The surface this binder covers is one face of a helix and the neighboring strand edge on the small ribosomal subunit protein bS6m from Neognathae. The binder is a helical miniprotein of 71 residues.

Here is the target: MPRYELALILKAMQRPETAAVLKRTVEALMERGAIVRNLENLGERALPYKISKHNHRHRRGGYFLVDLEGPPSIVSTMMDHLGRDIDIIRRAFIKYPVSKTEECSGIVPVNCEDKLIPKKK

And here is the starting design: QLNLSDEEKGRAQSFLLLYVRFGMSAEEVERKMDRMIPPSSRMGRRVKRAFRAMVREYDREMRRAARAAHN

A model of the two together, with the target as the first chain:
């Protein structure tokens, strides 16, 4: 399945409300056949310009990245779904390169930076 | 002894994310799993088994990390 990155800007909310939005977004992705690999919180930030969404002007937002795999149809269906969510200011899908092993040609040394190998053991 | 397909493993990891990141109980996650994948299906049984194993491994790792932080 193709790999995507879903970028989200949520309206500034308290942690329980933010978690609820993210939870229902992940659930909606999974219901549409996605495999959600990771969710990253990039923090709350001032928006580069005021964004009017759902009859409200937003000056700050919470930035999140969702790493997922899914059928190509998920992009359009989730864009519609997310566009109706009053707590989501922005959403964008970014197509992810699936085969990226060639950039570290030959034997991949540890300094090609994989934090997957714990130093100890 | 599970020879999980990439899809089965990936779906179990997705459900594990609900447990780890959103604090859902394993029971709550399994109820959602049952709604999304028929529990009588081969896929449903294998994904659920994998999820349970991943929860046990995650919990064990958290207990080990907590012990190391006190040493």
């Amino acid at each position: 399945m193709p790999r995507y990155e879903l970028a989200l800007i949520l309206k500034a909310m308290q942690r329980p409300e933010t978690a609820a939005v993210l939870k229902r977004t992940v659930e909606a992705l999974m219901e549409r056949g996605a495999i959600v690999r990771n969710l990253e919180n990039l923090g709350e930030r001032a928006l580069p310009y005021k964004i009017s969404k759902h009859n409200h002007r937003h000056r700050r937002g919470g930035y999140f990245l969702v790493d997922l795999e899914g059928p190509p149809s998920i992009v359009s269906t989730m864009m519609d779904h997310l566009g109706r969510d009053i707590d989501i200011i922005r959403r964008a899908f970014i197509k992810y390169p699936v085969s990226k092993t060639e950039e570290c040609s030959g034997i991949v040394p540890v300094n090609c930076e994989d934090k997957l190998i714990p130093k100890k053991k | 002894q599970l020879n999980l397909s990439d899809e089965e493993k990936g779906r179990a990891q997705s459900f594990l994310l609900l447990y780890v990141r959103f604090g859902m109980s394993a029971e709550e996650v399994e109820r959602k799993m049952d709604r999304m994948i028929p529990p009588s299906s081969r896929m449903g049984r294998r994904v659920k088994r994998a999820f349970r194993a991943m929860v046990r491994e995650y919990d064990r790792e958290m207990r080990r990390a907590a012990r190391a932080a006190h040493n």

Every structure and every verdict on binding is computed from a model, not measured.

At the start, the binder's first helix makes most of the contacts, lying against both the target's helix and its strand, while the second helix reaches target E27, M30 and E31. We compare each variant with the template, meaning the best design so far. Substitutions are always in the binder.

We begin with Q to Y at position 13 and L to S at position 17, both in the first helix. The glutamine hydrogen-bonds to target R37, and the leucine rests against target N38. According to the prediction, the pair makes the binder worse at holding the target. Neither new side chain finds a steady partner, so the likely cost is lost contact with the strand.

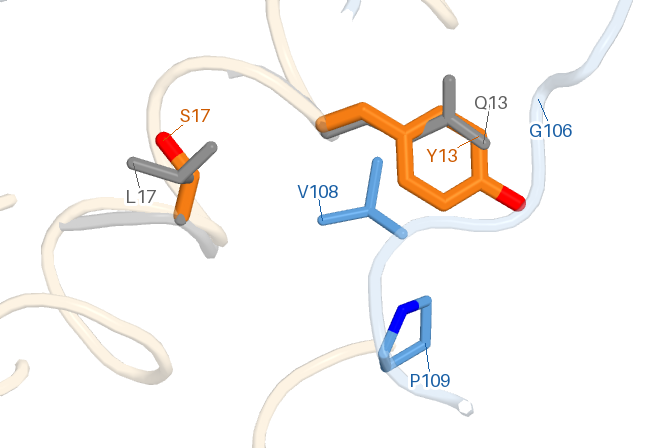
Q to Y at position 13 and L to S at position 17, old binder overlaid on the new pose, with old side chains gray, new ones orange, and target G106, V108 and P109 blue. These views use one predicted model apiece and draw its polar contacts as dashes; the text goes by what most predictions agree on, which may be fewer bonds.

Next come V to A at position 20, in the first helix, and N to Q at position 71, at the chain's end. Neither original residue has a steady target contact. For this variant, predicted affinity rises. The replacements have no steady contacts either, and although the pose shifts, the contacts do not explain the gain. This becomes the template.

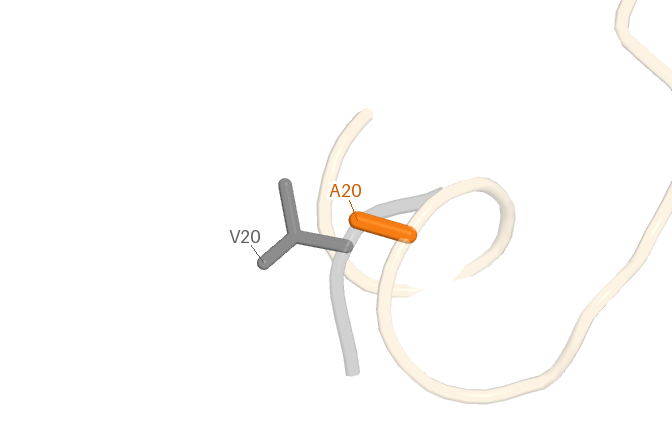
V to A at position 20, with no target residue near enough to draw.

Now take R to Q at position 11 and F to R at position 22. The original arginine lies against target I35, while the phenylalanine nestles among target A19, L22, K23, V26 and L39. With both substitutions present, the hold is expected to loosen greatly. No reliable pose emerges. Putting a charge into a largely nonpolar pocket is a plausible cause, though position 11 may contribute.

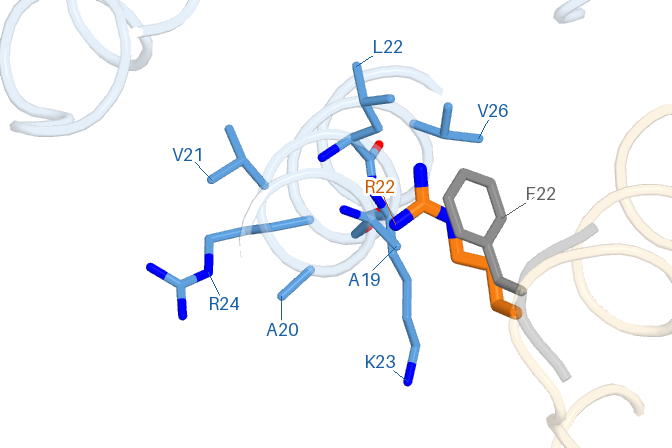
F to R at position 22, overlaid on the template's pose near target A19, L22, K23 and V26.

Another variant combines R to N at position 11 with L to Q at position 18, where the old residues touch target I35 and M30, respectively. The computed verdict is strongly detrimental. The binder cannot be placed with confidence, perhaps because polar amides are poor covers for those two greasy side chains.

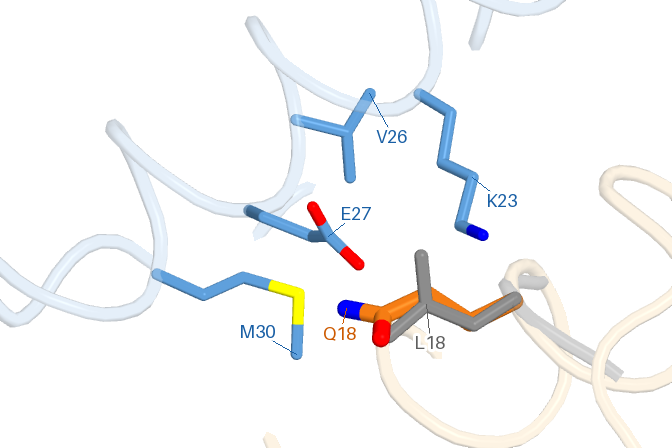
L to Q at position 18, overlaid on the template's pose near target V26, E27 and M30.

Consider Q to I at position 13 and L to I at position 17. In the current template, the glutamine has no steady partner and the leucine touches target V26. As a result of these substitutions, predicted affinity is gained. The pose shifts: binder I13 lies against target R37, binder I17 meets target V36 and N38, and binder D6 gains a backbone hydrogen bond with target R37. Branched, nonpolar side chains seem to fit this strand, though we cannot divide the credit. Both join the template.

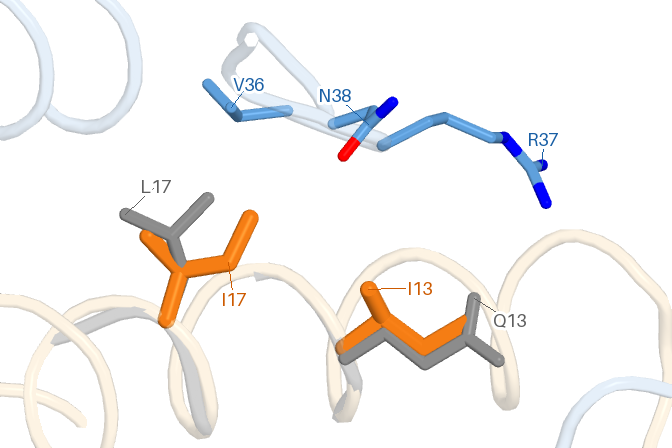
Q to I at position 13 and L to I at position 17, old binder overlaid on the new pose, beside target V36, R37 and N38.

From there we have I to L at position 17 and F to L at position 22. The isoleucine touches target V36 and N38, and the ring occupies its pocket between helix and strand. This variant's modeled grip is far looser than before. Binder L17 keeps those partners and adds target L39, while binder L22 loses target A19. Elsewhere, binder E7 and L18 pick up target I35 and V26, respectively. New contacts apparently need not mean a better fit, and leucine may underfill the pocket.

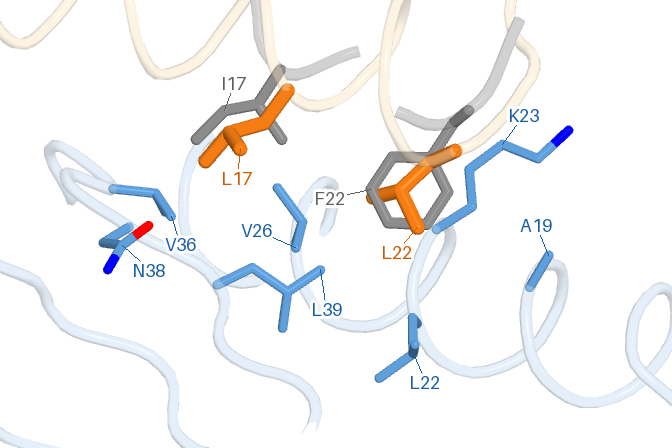
I to L at position 17 and F to L at position 22, with target A19, V26, V36, N38 and L39.

Let's turn to S to D at position 14 and K to H at position 32. The serine sits against target M30 and V36 and hydrogen-bonds to the latter's backbone; the lysine, on the second helix, forms a salt bridge with target E27. The prediction makes this binder much worse at holding the target, and no dependable pose is found. Aspartate cannot donate a hydrogen bond as serine does, and mostly neutral histidine is a weak partner for glutamate, so either could be responsible.

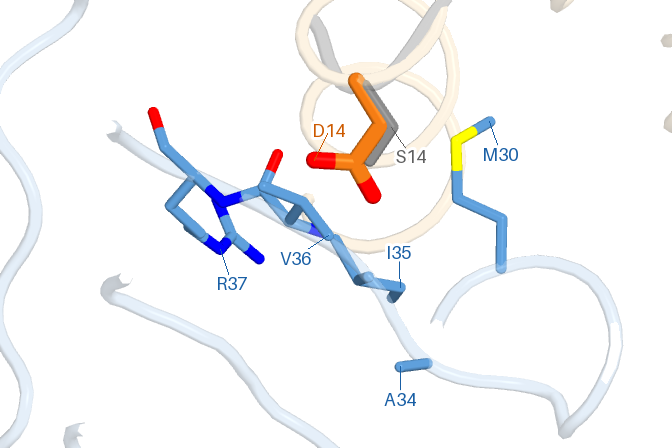
S to D at position 14, overlaid on the template's pose near target M30, I35 and V36.

What about I to T at position 17 with R to N at position 21? The isoleucine covers target V36 and N38, and the arginine hydrogen-bonds to the backbone of target L39 and touches target D114. Computed affinity falls steeply relative to the template. The pose is uncertain, but threonine offers less nonpolar surface, and asparagine may be too short to reach that backbone.

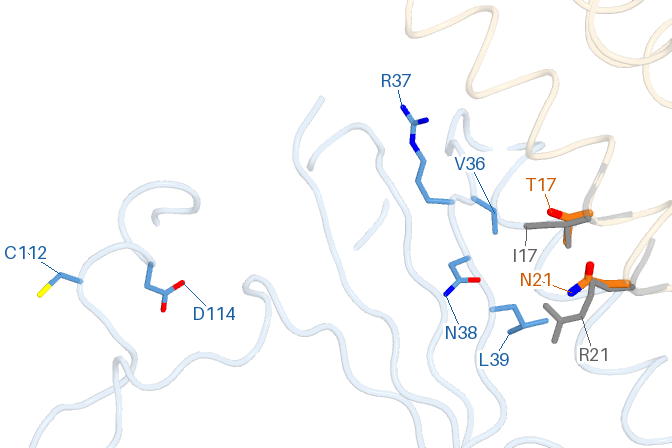
I to T at position 17 and R to N at position 21, with target V36, N38, L39 and D114.

Then there is G to W at position 10 with I to E at position 13. The glycine just grazes target I35, V36 and R37, and the isoleucine leans on that same arginine. Given these substitutions, the model expects the hold to loosen sharply. It yields no trustworthy placement. Glutamate could in principle pair with target R37, but tryptophan may simply have no room so near the strand.

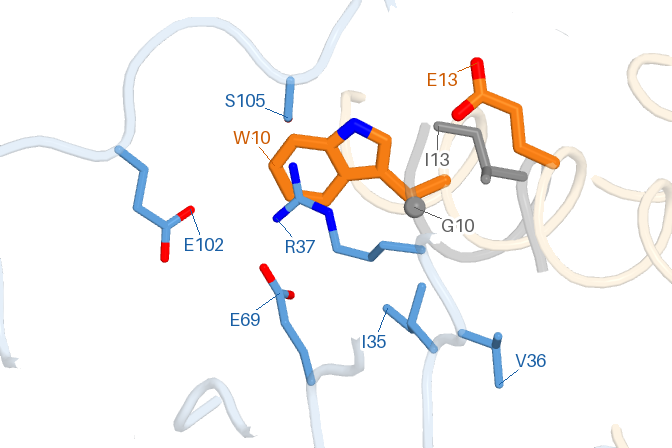
G to W at position 10 and I to E at position 13, with target I35, V36, R37 and E69.

We move to R to V at position 11 and F to K at position 22, replacing the contact with target I35 and the ring in the pocket. The modeled verdict is heavily detrimental, with no convincing pose. Lysine, like arginine earlier, probably pays dearly for bringing charge among nonpolar side chains, though again position 11 changes too.

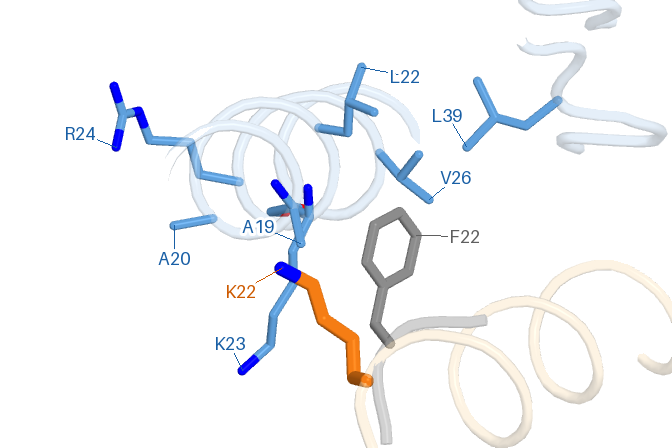
F to K at position 22, overlaid on the template's pose near target A19, L22, K23, V26 and L39.

Now pair F to I at position 22 with E to D at position 57. The phenylalanine fills the pocket, whereas the glutamate, on the third helix, has no steady target contact. As a result, a great deal of predicted affinity is lost. Binder I22 gains backbone hydrogen bonds with target L116 and I117 but misses target V26, and binder D6 loses its hydrogen bond and salt bridge to target R37. Being nonpolar seems insufficient here; the ring's size and shape probably matter.

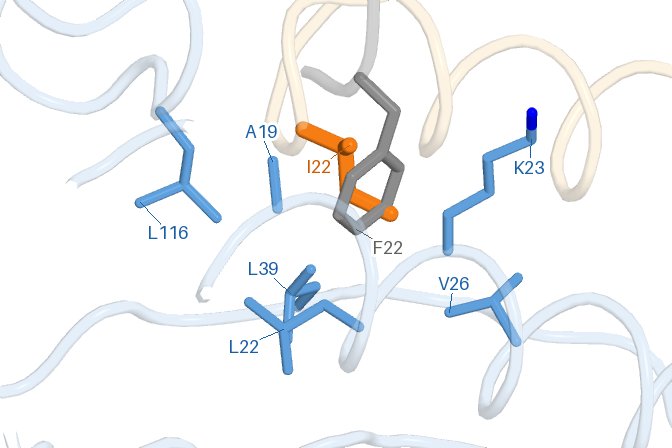
F to I at position 22, with target A19, L22, K23, V26, L39 and L116.

Here are S to F at position 14 and A to H at position 65. The serine bonds to the backbone of target V36, and the third-helix alanine has no regular partner. The variant's predicted grip is much looser than the template's. Its placement is unresolved, plausibly because phenylalanine removes the hydroxyl and forces a ring into a tight space.

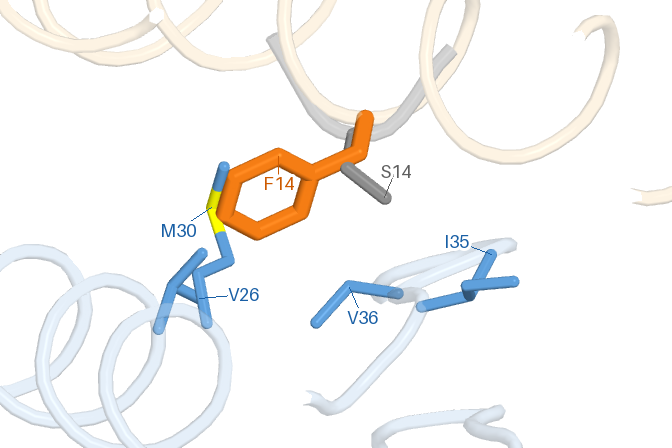
S to F at position 14, overlaid on the template's pose near target V26, M30, I35 and V36.

Take K to L at position 9 and I to Q at position 13. The lysine makes no steady contact, while the isoleucine rests on target R37. According to the model, this leaves the binder far worse at holding the target. Binder L9 finds no partner; binder Q13 hydrogen-bonds to target R37, but binder D6 loses its backbone bond to that residue. This suggests that nonpolar packing at position 13 serves better than a polar link.

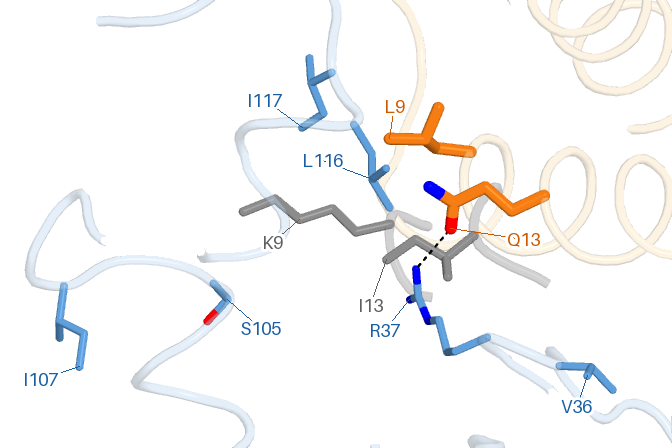
K to L at position 9 and I to Q at position 13, with target V36, R37, S105 and I107.

Next are G to A at position 10 and R to K at position 11, where the glycine skims the target's strand and the arginine lies on target I35. For this variant, expected affinity drops a long way, and no pose is credible. Even a methyl group may crowd the strand, consistent with the tryptophan variant, although the loss of arginine could also matter.

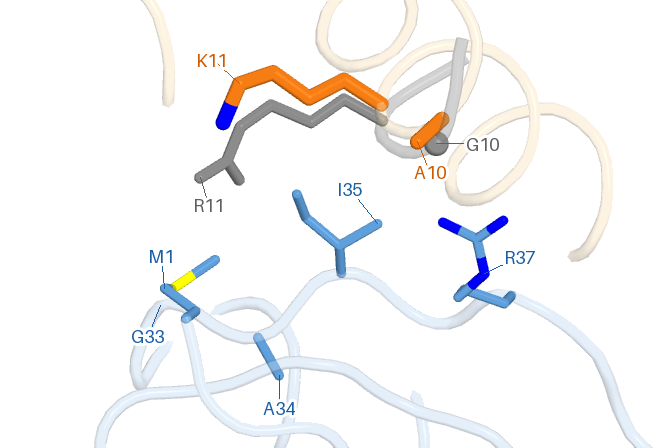
G to A at position 10 and R to K at position 11, with target G33, A34, I35 and R37.

We also have S to F at position 14 with E to R at position 57. The serine is tucked against target M30 and V36, and the glutamate has no steady partner. With these in place, the hold is predicted to slacken severely. Again there is no reliable pose. Seeing this with two different third-helix companions points toward the shared phenylalanine as the cause.

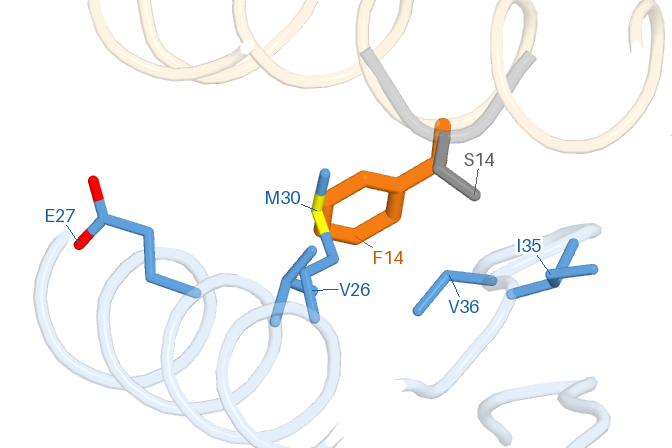
S to F at position 14, overlaid on the template's pose beside target E27, M30 and V36.

Now look at D to N at position 6 and F to L at position 22. The aspartate makes a salt bridge and a backbone hydrogen bond with target R37, close to the like charge of target E69, and the phenylalanine sits in its pocket. The computed verdict is strongly unfavorable. Binder N6 only grazes target R37, E102, E103 and C104, and binder L22 again misses target A19, although binder I17 and L18 add target L39 and V26, respectively. The lost charge pair and the underfilled pocket could both contribute.

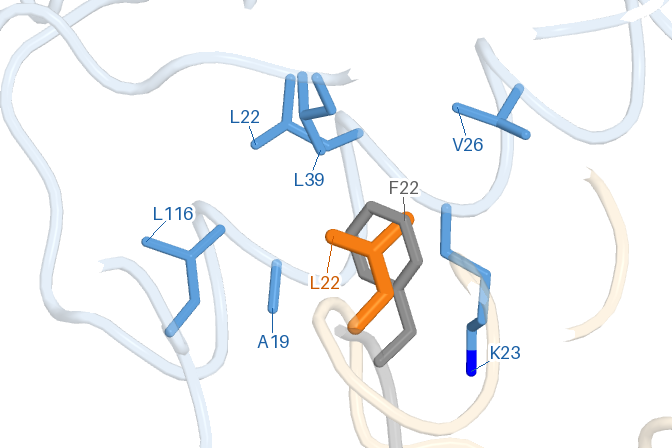
F to L at position 22, with target A19, L22, K23, V26 and L39.

Consider F to W at position 15 and A to D at position 20. The phenylalanine touches target M30, and the alanine only brushes target K115. With this pair, much of the modeled affinity is lost. Binder W15 still meets target M30, binder D20 forms a salt bridge with target K115, and contacts appear elsewhere with target N38 and K119. However, binder L18 loses target M30, so the larger ring may disturb packing that is worth more than those additions.

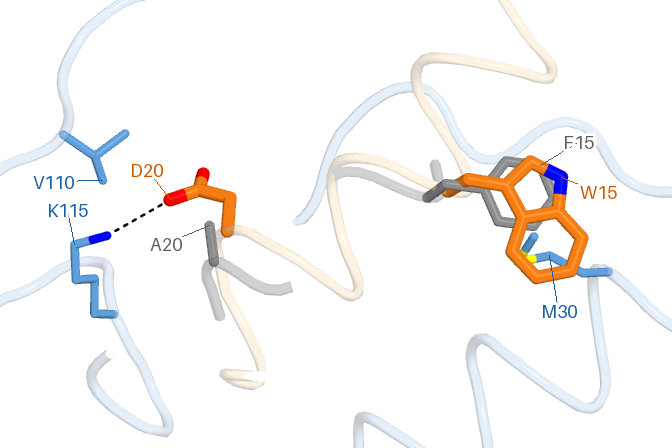
F to W at position 15 and A to D at position 20, with target M30, V110 and K115.

Then come R to L at position 11 and A to V at position 20. The arginine rests on target I35, and the alanine skims target K115. This variant's expected grip is far looser than before. The binder adopts a different pose, with its L11 against target P97 and its V20 lacking a steady partner. Arginine may help seat the helix, though restoring valine also undoes part of an earlier favorable pair.

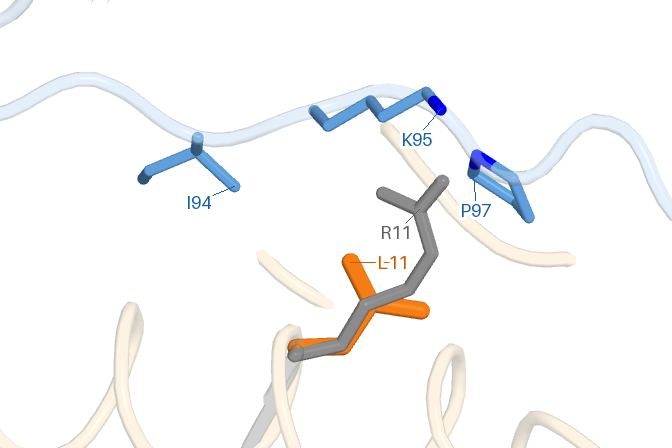
R to L at position 11, old binder overlaid on the new pose, near target I94, K95 and P97.

Take L to N at position 16, in the first helix, and A to R at position 66, in the third. Neither old residue has a steady target partner. According to the prediction, these substitutions make the binder better at holding the target. The pose shifts, but neither replacement makes a steady contact, so the contacts leave the gain unexplained. Both enter the template.

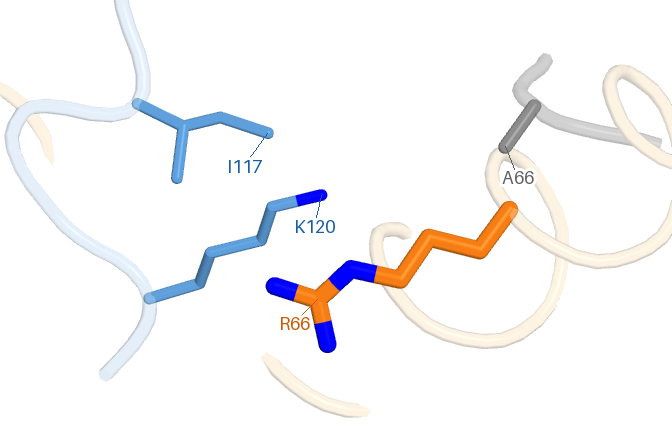
A to R at position 66, with target I117 and K120.

That variant is the best design overall: QLNLSDEEKGRAISFNILYARFGMSAEEVERKMDRMIPPSSRMGRRVKRAFRAMVREYDREMRRARRAAHQ

It carries I13, N16, I17, A20, R66 and Q71, has a confidently modeled interface, and is predicted to bind far better than the start.

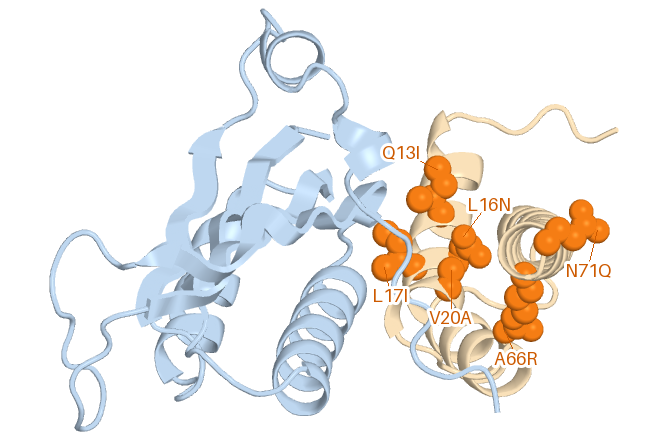
The whole final complex, target pale blue and binder pale orange, with side chains that differ from the start as orange spheres.

So what does this target want? The predictions favor a first helix that lies close along the target's strand, with small side chains where space seems tight: glycine at binder position 10, and serine at 14 to bond with the backbone of target V36. They favor isoleucines at 13 and 17 against the strand, phenylalanine at 15 and leucine at 18 over target M30, and phenylalanine at 22 in the pocket. Around that core, they favor keeping binder D6 paired with target R37, binder R11 on target I35, binder R21 reaching the backbone of target L39, and binder K32 paired with target E27.

Because substitutions come in pairs, these individual preferences remain inferences. With that caution, the predictions argue against bulk at binder positions 10 and 14, polar side chains at 13, 17 and 18, and charged or smaller side chains at 22.